# Side-chain replacements in a nanobody designed against PqqD

The starting design is a nanobody (VHH) modelled against PqqD, the peptide chaperone of pyrroloquinoline quinone biosynthesis, from Streptomyces. All structures and binding effects here are computed, not measured.

Target sequence: MTATVWRPALPPGGLLRTDAARGQEVLLLPERVVVLHGSARRVLELCDGQHTVDDITTQLTQQHPGSARAEDIAHFLTRLHAQGCLQ

Starting nanobody: QVQLQESGGGLVQTGGSLRLSCKASGRTSDIIATAWSRQAPGKQREFVASILDVLDITYYSGSVKGRFTVSRDNAKETVYLQMNDLKPEDSAVYYCAASTDSVRYRRIDSYRYWGRGTQVTVSS

The predicted pose of the binder on its target:
Amino acid sequence: MTATVWRPALPPGGLLRTDAARGQEVLLLPERVVVLHGSARRVLELCDGQHTVDDITTQLTQQHPGSARAEDIAHFLTRLHAQGCLQ
Amino acid sequence: QVQLQESGGGLVQTGGSLRLSCKASGRTSDIIATAWSRQAPGKQREFVASILDVLDITYYSGSVKGRFTVSRDNAKETVYLQMNDLKPEDSAVYYCAASTDSVRYRRIDSYRYWGRGTQVTVSS
Repeated sequence: MTATVWRPALPPGGLLRTDAARGQEVLLLPERVVVLHGSARRVLELCDGQHTVDDITTQLTQQHPGSARAEDIAHFLTRLHAQGCLQ
Repeated sequence: QVQLQESGGGLVQTGGSLRLSCKASGRTSDIIATAWSRQAPGKQREFVASILDVLDITYYSGSVKGRFTVSRDNAKETVYLQMNDLKPEDSAVYYCAASTDSVRYRRIDSYRYWGRGTQVTVSS
């Protein structure tokens, strides 16, 4: 029996921001800042609660072949969820 | 790879004001957040204030909120702590700290780089 497919979303109060002066992408949370590297910003832009992990990986790997692998994207999302940085 | 140097400490009377400076050198473009902490004799080091480089978002401990202001001057690579209405319990060595990685704003042990400290003494 399958309950609900995970559709990652930023938690309440989570914001994606660019520090153009320092060339850094960050996820701002109420109690911490997470520095984002590589394609991480692009992955999190799709974390709107309406895309499954499969949707996210398919879209990014089709639009950007060779940039990121589906396994790496799924691992990244799972890690952030375990850390409380995603819903 | 980041060095921090505090200045501006000294002796001041109760009710007085003092402004501390924290000058950063080295790979300063990597800094994401800067914090002030303090340690009084016989006490643990405690969080005072922090500022994020991204949006100049600031955080204060309850004991200093309303009296202290943290700010940043990117042109000088300097973070300031303006301390007003000083009290004897504010007497401590004040330390500047910075992080180039993910950091928890109020957790001073999550900051990687530290200065040597500057003494602030508030007399009665």

Numbering is sequential along each chain, without an antibody scheme. The nanobody's CDR3 lies along target residues 31–35, with Val103 and Tyr105 pairing backbone to backbone with target Val33 and Glu31. CDR1 hydrogen-bonds to target Arg22 and Gln24, and its Ile32 rests on target Val26 and Val33. In CDR2, Asp53 forms a salt bridge with the target's helical Arg22.

## Trial 1

Replacing aspartate 53 with alanine (CDR2) and tyrosine 105 with valine (CDR3) is computed to be favorable, and both replacements are kept. Ala53 gives up the salt bridge to target Arg22, which gains a hydrogen bond from binder Asn74. Val105 covers less surface than tyrosine but preserves the backbone pairing with target Glu31. Binder Ile32 trades target Val26 for Val35, and binder Leu52 meets target Val33. The smaller side chains may let the hydrophobic surfaces settle together, though neither can be credited alone.

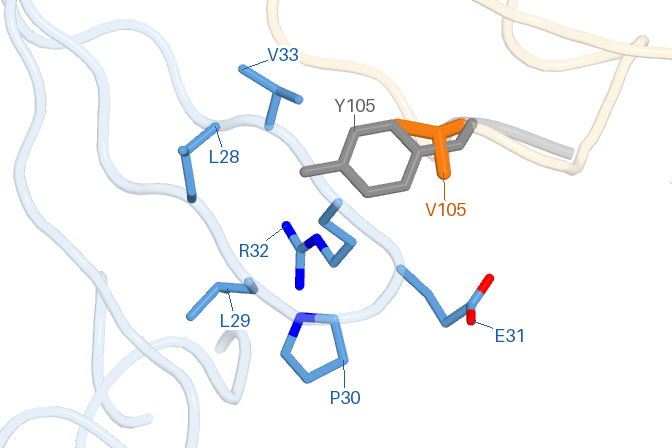
Tyrosine 105 to valine beside target Pro30 to Val33, with the old side chain gray, the new one orange and target residues blue. Each close-up shows one of several predicted models, with close polar atoms joined by dashes; some don't hold up in repeat predictions, and the text doesn't count them.

## Trial 2

With arginine 104 changed to aspartate and arginine 106 to glutamate, both in CDR3, the design ranks far worse and is discarded. No reliable binding arrangement emerges. Arg104 lies against the like-charged target Arg32, whereas Arg106 forms a salt bridge with target Glu31. Turning that bridge into a repulsion between acids plausibly outweighs any relief at position 104.

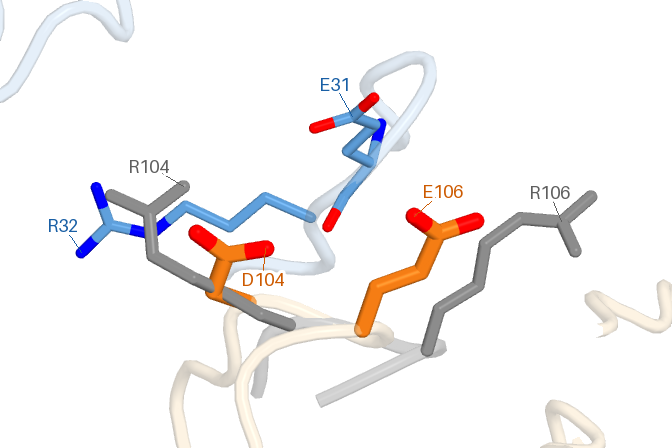
Arginine 104 to aspartate and arginine 106 to glutamate, with target Glu31 and Arg32.

## Trial 3

Leucine 55 to tyrosine (CDR2), together with serine 102 to isoleucine (CDR3), underperforms in silico and is dropped. In the best design so far, Leu55 only grazes target Arg17, while Ser102 sits against target Val34 and hydrogen-bonds to the Val35 backbone. The variant cannot be placed with confidence, but branched isoleucine may crowd the target strand.

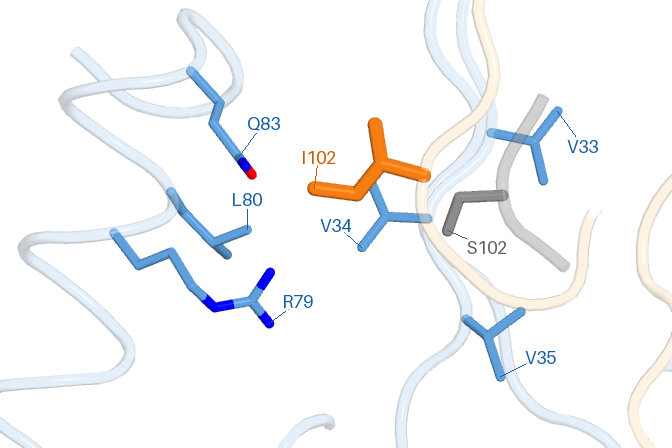
Serine 102 to isoleucine, with target Val33 to Val35, Arg79, Leu80 and Gln83.

## Trial 4

Changing threonine 28 to asparagine (CDR1) and serine 102 to tyrosine is predicted to diminish binding, so neither is retained. The model leaves the complex uncertain. Thr28 reaches target Arg22 through a backbone hydrogen bond, which asparagine could in principle keep. A large ring in serine's place beside target Val34 seems the likelier difficulty.

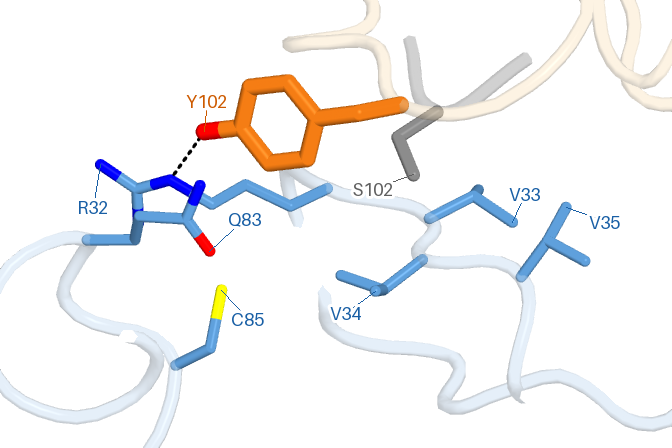
Serine 102 to tyrosine, with target Arg32 to Val35, Gln83 and Cys85.

## Trial 5

The combination of isoleucine 32 to leucine (CDR1) and serine 102 to aspartate ranks far worse and is set aside. It yields no dependable orientation on the target. Leucine's different branching could spoil the fit of Ile32 against target Val33 and Val35, while aspartate would put a charge against the nonpolar target Val34. Either or both may be responsible.

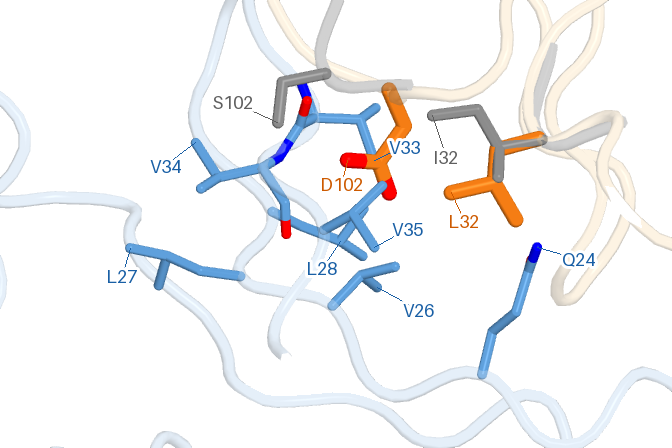
Isoleucine 32 to leucine and serine 102 to aspartate, laid onto the earlier design's pose, with target Val26, Leu28 and Val33 to Val35.

## Trial 6

When isoleucine 57 becomes valine (CDR2) and arginine 106 becomes asparagine, the modelled interface deteriorates, and the pair is rejected. How this variant sits is unresolved. Ile57 has little contact to lose, merely brushing target Leu28, but neutral asparagine cannot reproduce the salt bridge to target Glu31. Together with trial 2, this suggests that the positive charge at 106 matters.

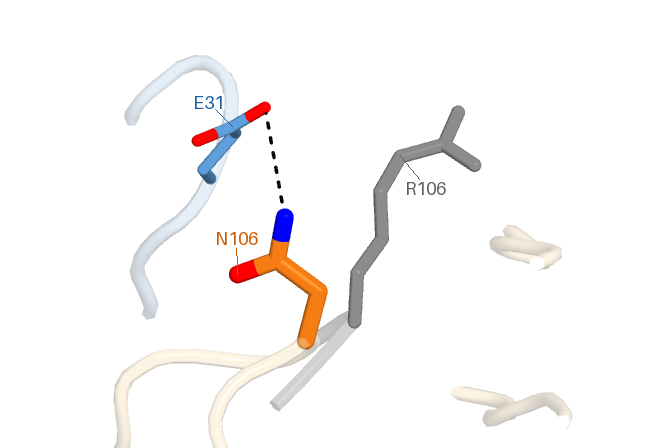
Arginine 106 to asparagine, with target Glu31.

## Trial 7

A variant with isoleucine 57 changed to arginine and arginine 104 to serine outperforms in silico, becoming the best design so far. Arg57 lightly touches target Leu15, Leu29 and Pro30, and binder Leu55 now rests on target Leu28. Ser104 makes only faint contact with the target but removes the positive charge beside its Arg32. Relief of that repulsion is a reasonable explanation, although Arg57 may contribute too.

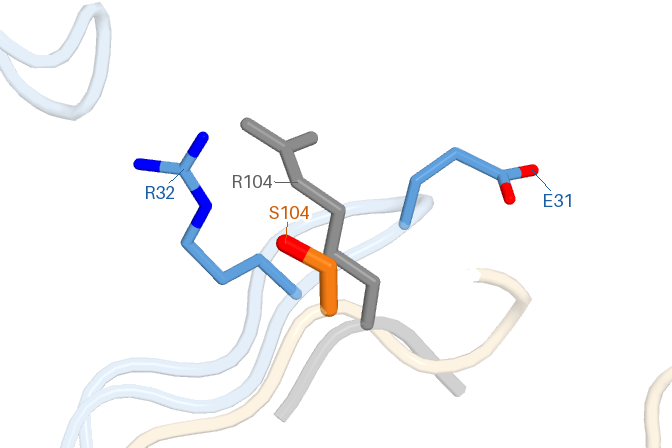
Arginine 104 to serine, with target Glu31 and Arg32.

## Trial 8

Serine 102 to leucine, made alone, is computed to be unfavorable, and serine stays. Leucine packs against target Val34 and Gln83 but lacks serine's hydrogen bond to the Val35 backbone. Binder Asp101 gains a backbone pairing with that valine, while binder Val105 loses contact with target Arg32. Every substitute tried at 102 is larger than serine, so this isolated result supports a preference for a small, uncharged residue.

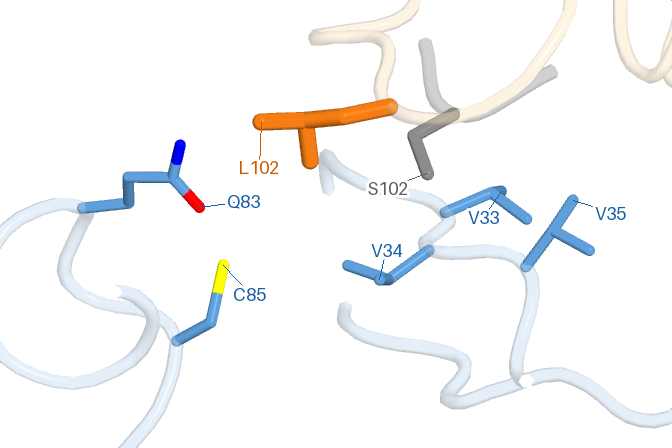
Serine 102 to leucine, with target Val33 to Val35, Gln83 and Cys85.

## Trial 9

Serine 29 to arginine (CDR1) with serine 104 to threonine leaves the ranking essentially unchanged, and neither is adopted. Arg29 hydrogen-bonds to the backbone of target Ala21, and Thr104 lies against target Arg32, where both serines made only light contacts. However, binder Ile31 loses its backbone hydrogen bond to target Arg22, so gains and losses may cancel.

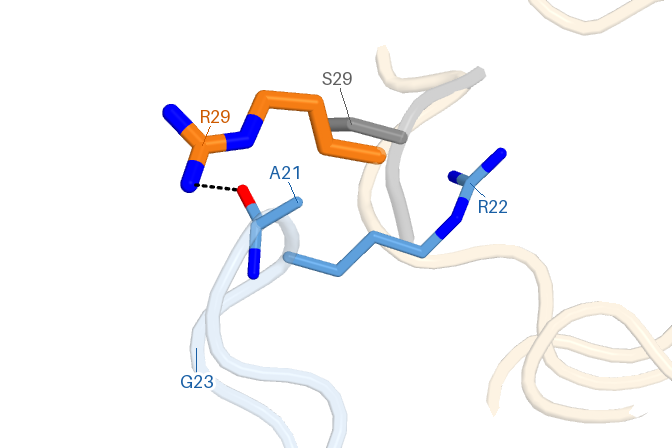
Serine 29 to arginine, with target Ala21, Arg22 and Gly23.

## Trial 10

Replacing arginine 57 with lysine and tyrosine 59 with valine, both in CDR2, is predicted to diminish binding sharply; the best design so far stands. The variant finds no convincing placement. Lysine preserves the charge at 57, but valine is short and nonpolar and cannot supply the hydrogen bond from Tyr59 to the backbone of target Pro30. That loss may leave CDR2 poorly secured to the target loop.

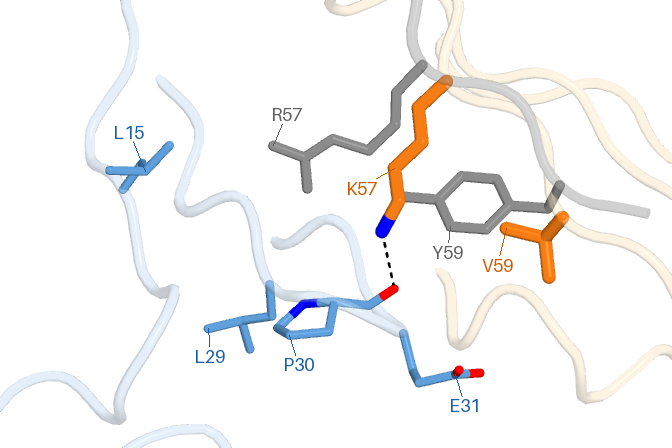
Arginine 57 to lysine and tyrosine 59 to valine, with target Leu15, Leu29, Pro30 and Glu31.

## Trial 11

Tyrosine 59 to lysine, paired with threonine 100 to isoleucine (CDR3), ranks worse and is not carried forward. Lys59 keeps the hydrogen bond to target Pro30 and adds a salt bridge to target Glu31. Position 100 exchanges a glancing contact with target Gln24 for one with Val35. These contacts do not explain the decline, though a flexible lysine may substitute poorly for a rigid ring.

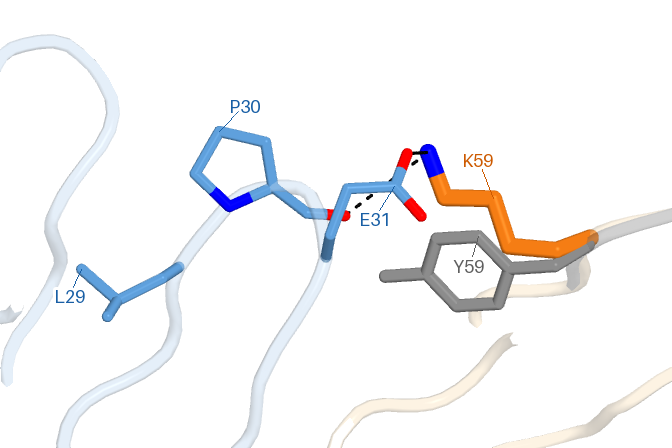
Tyrosine 59 to lysine, with target Leu29, Pro30 and Glu31.

## Trial 12

The modelled interface improves with valine 54 to isoleucine (CDR2) and serine 99 to alanine (CDR3), and both are carried forward. Position 54 shifts its packing from target Leu28 to Asp19, while neither residue at 99 holds a steady target contact. Binder Tyr59 and Val103 gain packing against target Glu31 and Val33, respectively. Binder Asp101 pairs with the target Val35 backbone as Ser102 releases it, and framework Arg72 no longer sits close to target Arg22. The benefit may lie in this broader reseating.

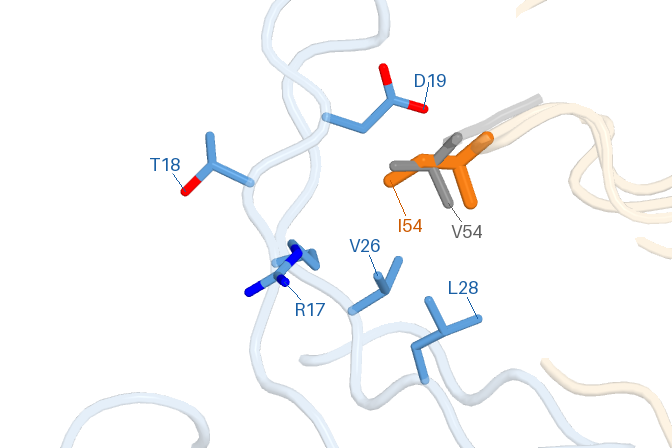
Valine 54 to isoleucine, with target Arg17, Asp19, Val26 and Leu28.

## Trial 13

Isoleucine 31 to aspartate (CDR1) plus serine 104 to aspartate underperforms in silico, and both are discarded. Asp31 keeps the backbone hydrogen bond to target Arg22, and Asp104 turns serine's hydrogen bond with target Arg32 into a salt bridge. Yet binder Asp101 loses its pairing with target Val35, binder Ser102 its packing on target Val34, and binder Arg72 again approaches target Arg22. The new bridge apparently fails to offset these shifts.

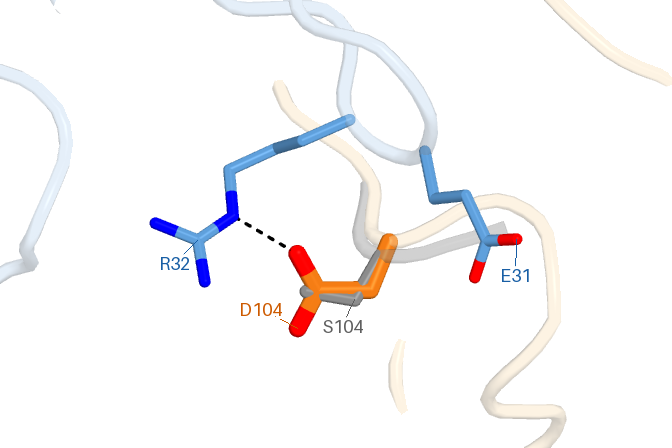
Serine 104 to aspartate, with target Glu31 and Arg32.

## Trial 14

Changing serine 29 to arginine and arginine 57 to tyrosine is computed to be strongly unfavorable, so the pair is dropped. Arg29 retains the backbone hydrogen bond to target Arg22 and again reaches Ala21. Arg57 by now packs on target Leu28, whereas Tyr57 makes no lasting contact, and binder Tyr59 loses its hold on target Pro30 and Glu31. Since Arg29 appears in the neutral trial 9, position 57 is the likelier cause.

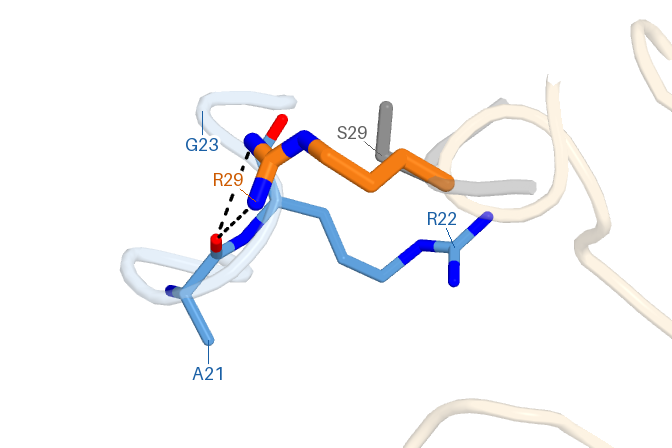
Serine 29 to arginine, with target Ala21 to Gly23.

## Trial 15

Isoleucine 31 to glutamate, combined with valine 103 to tryptophan (CDR3), ranks far worse and is not kept. No trustworthy complex is obtained. Val103 both pairs with and packs against target Val33, and a bulky indole could force these backbones apart. Glu31 in the binder may also cost something, since the other variant with an acid there ranks worse too.

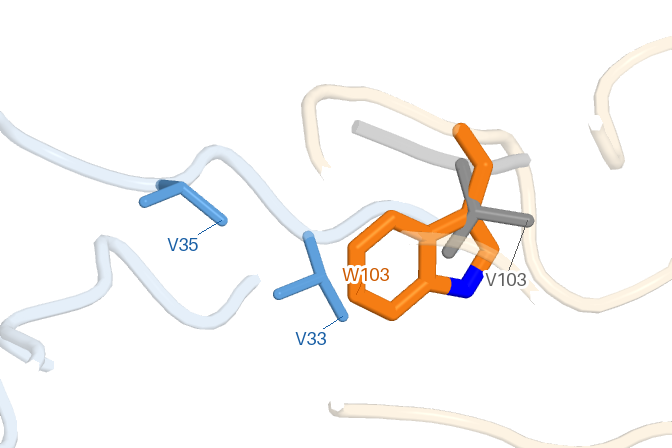
Valine 103 to tryptophan, with target Val33 and Val35.

## Trial 16

Leucine 55 to asparagine, on its own, is predicted to boost binding and is retained. The polar side chain only skims target Leu28, on which leucine packed. The backbone hydrogen bonding to target Arg22 passes from binder Ser29 and Ile31 to Ala53, while binder Arg72 comes near that like charge. The contacts offer no clear explanation; asparagine may suit the CDR2 turn better than leucine or tyrosine.

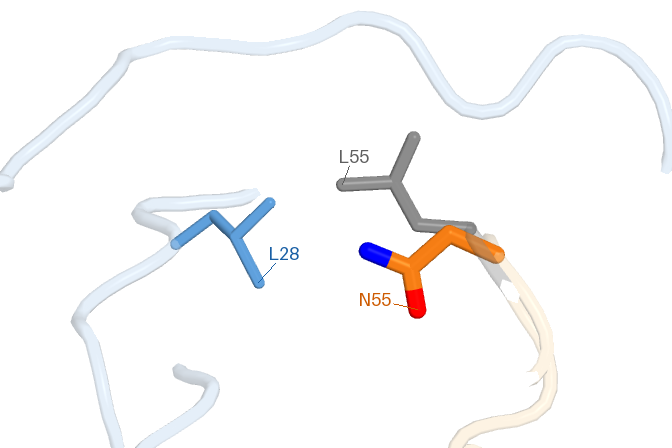
Leucine 55 to asparagine, with target Leu28.

## The resulting design

The best design overall, from trial 16, carries Ala53, Ile54, Asn55, Arg57, Ala99, Ser104 and Val105. It ranks far better than the start, and its interface is predicted with confidence.

Final nanobody: QVQLQESGGGLVQTGGSLRLSCKASGRTSDIIATAWSRQAPGKQREFVASILAINDRTYYSGSVKGRFTVSRDNAKETVYLQMNDLKPEDSAVYYCAAATDSVSVRRIDSYRYWGRGTQVTVSS

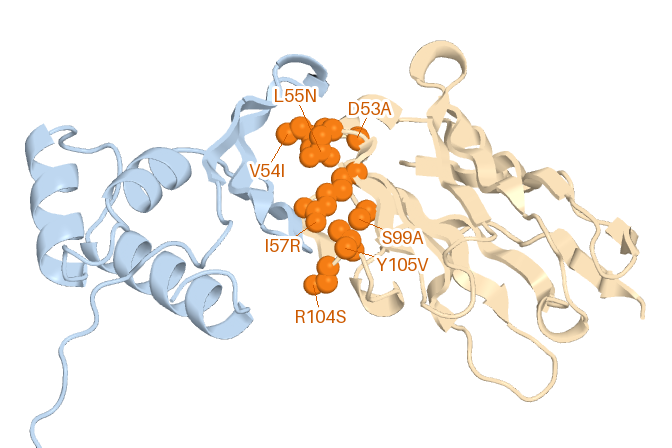
The final complex, with the target pale blue, the binder pale orange and side chains that differ from the start as orange spheres.

## What the predictions favor

The predictions favor a CDR3 that runs along the target's strand, with binder Asp101, Val103 and Val105 pairing with the backbones of target Val35, Val33 and Glu31. Compact side chains suit this stretch: serine at 102, valine at 103 and 105, and neutral serine or perhaps threonine at 104, facing target Arg32. Binder Ile32 and Leu52 provide aliphatic cover for the target's valines.

At the target's Pro30–Glu31 loop, the models prefer binder Arg106 for its salt bridge and Tyr59 for hydrogen bonding and packing, possibly supported by Arg57. Elsewhere in CDR2, they favor polar asparagine at 55, with Ala53 and Ile54 meeting target Arg22 and Asp19.

They disfavor larger residues at 102, tryptophan at 103, acids at 31 or 104, and loss of Arg57, Tyr59 or Arg106, although most of this evidence comes from paired replacements. New salt bridges alone are a poor guide, since the variants that add them at 59 and 104 both rank worse.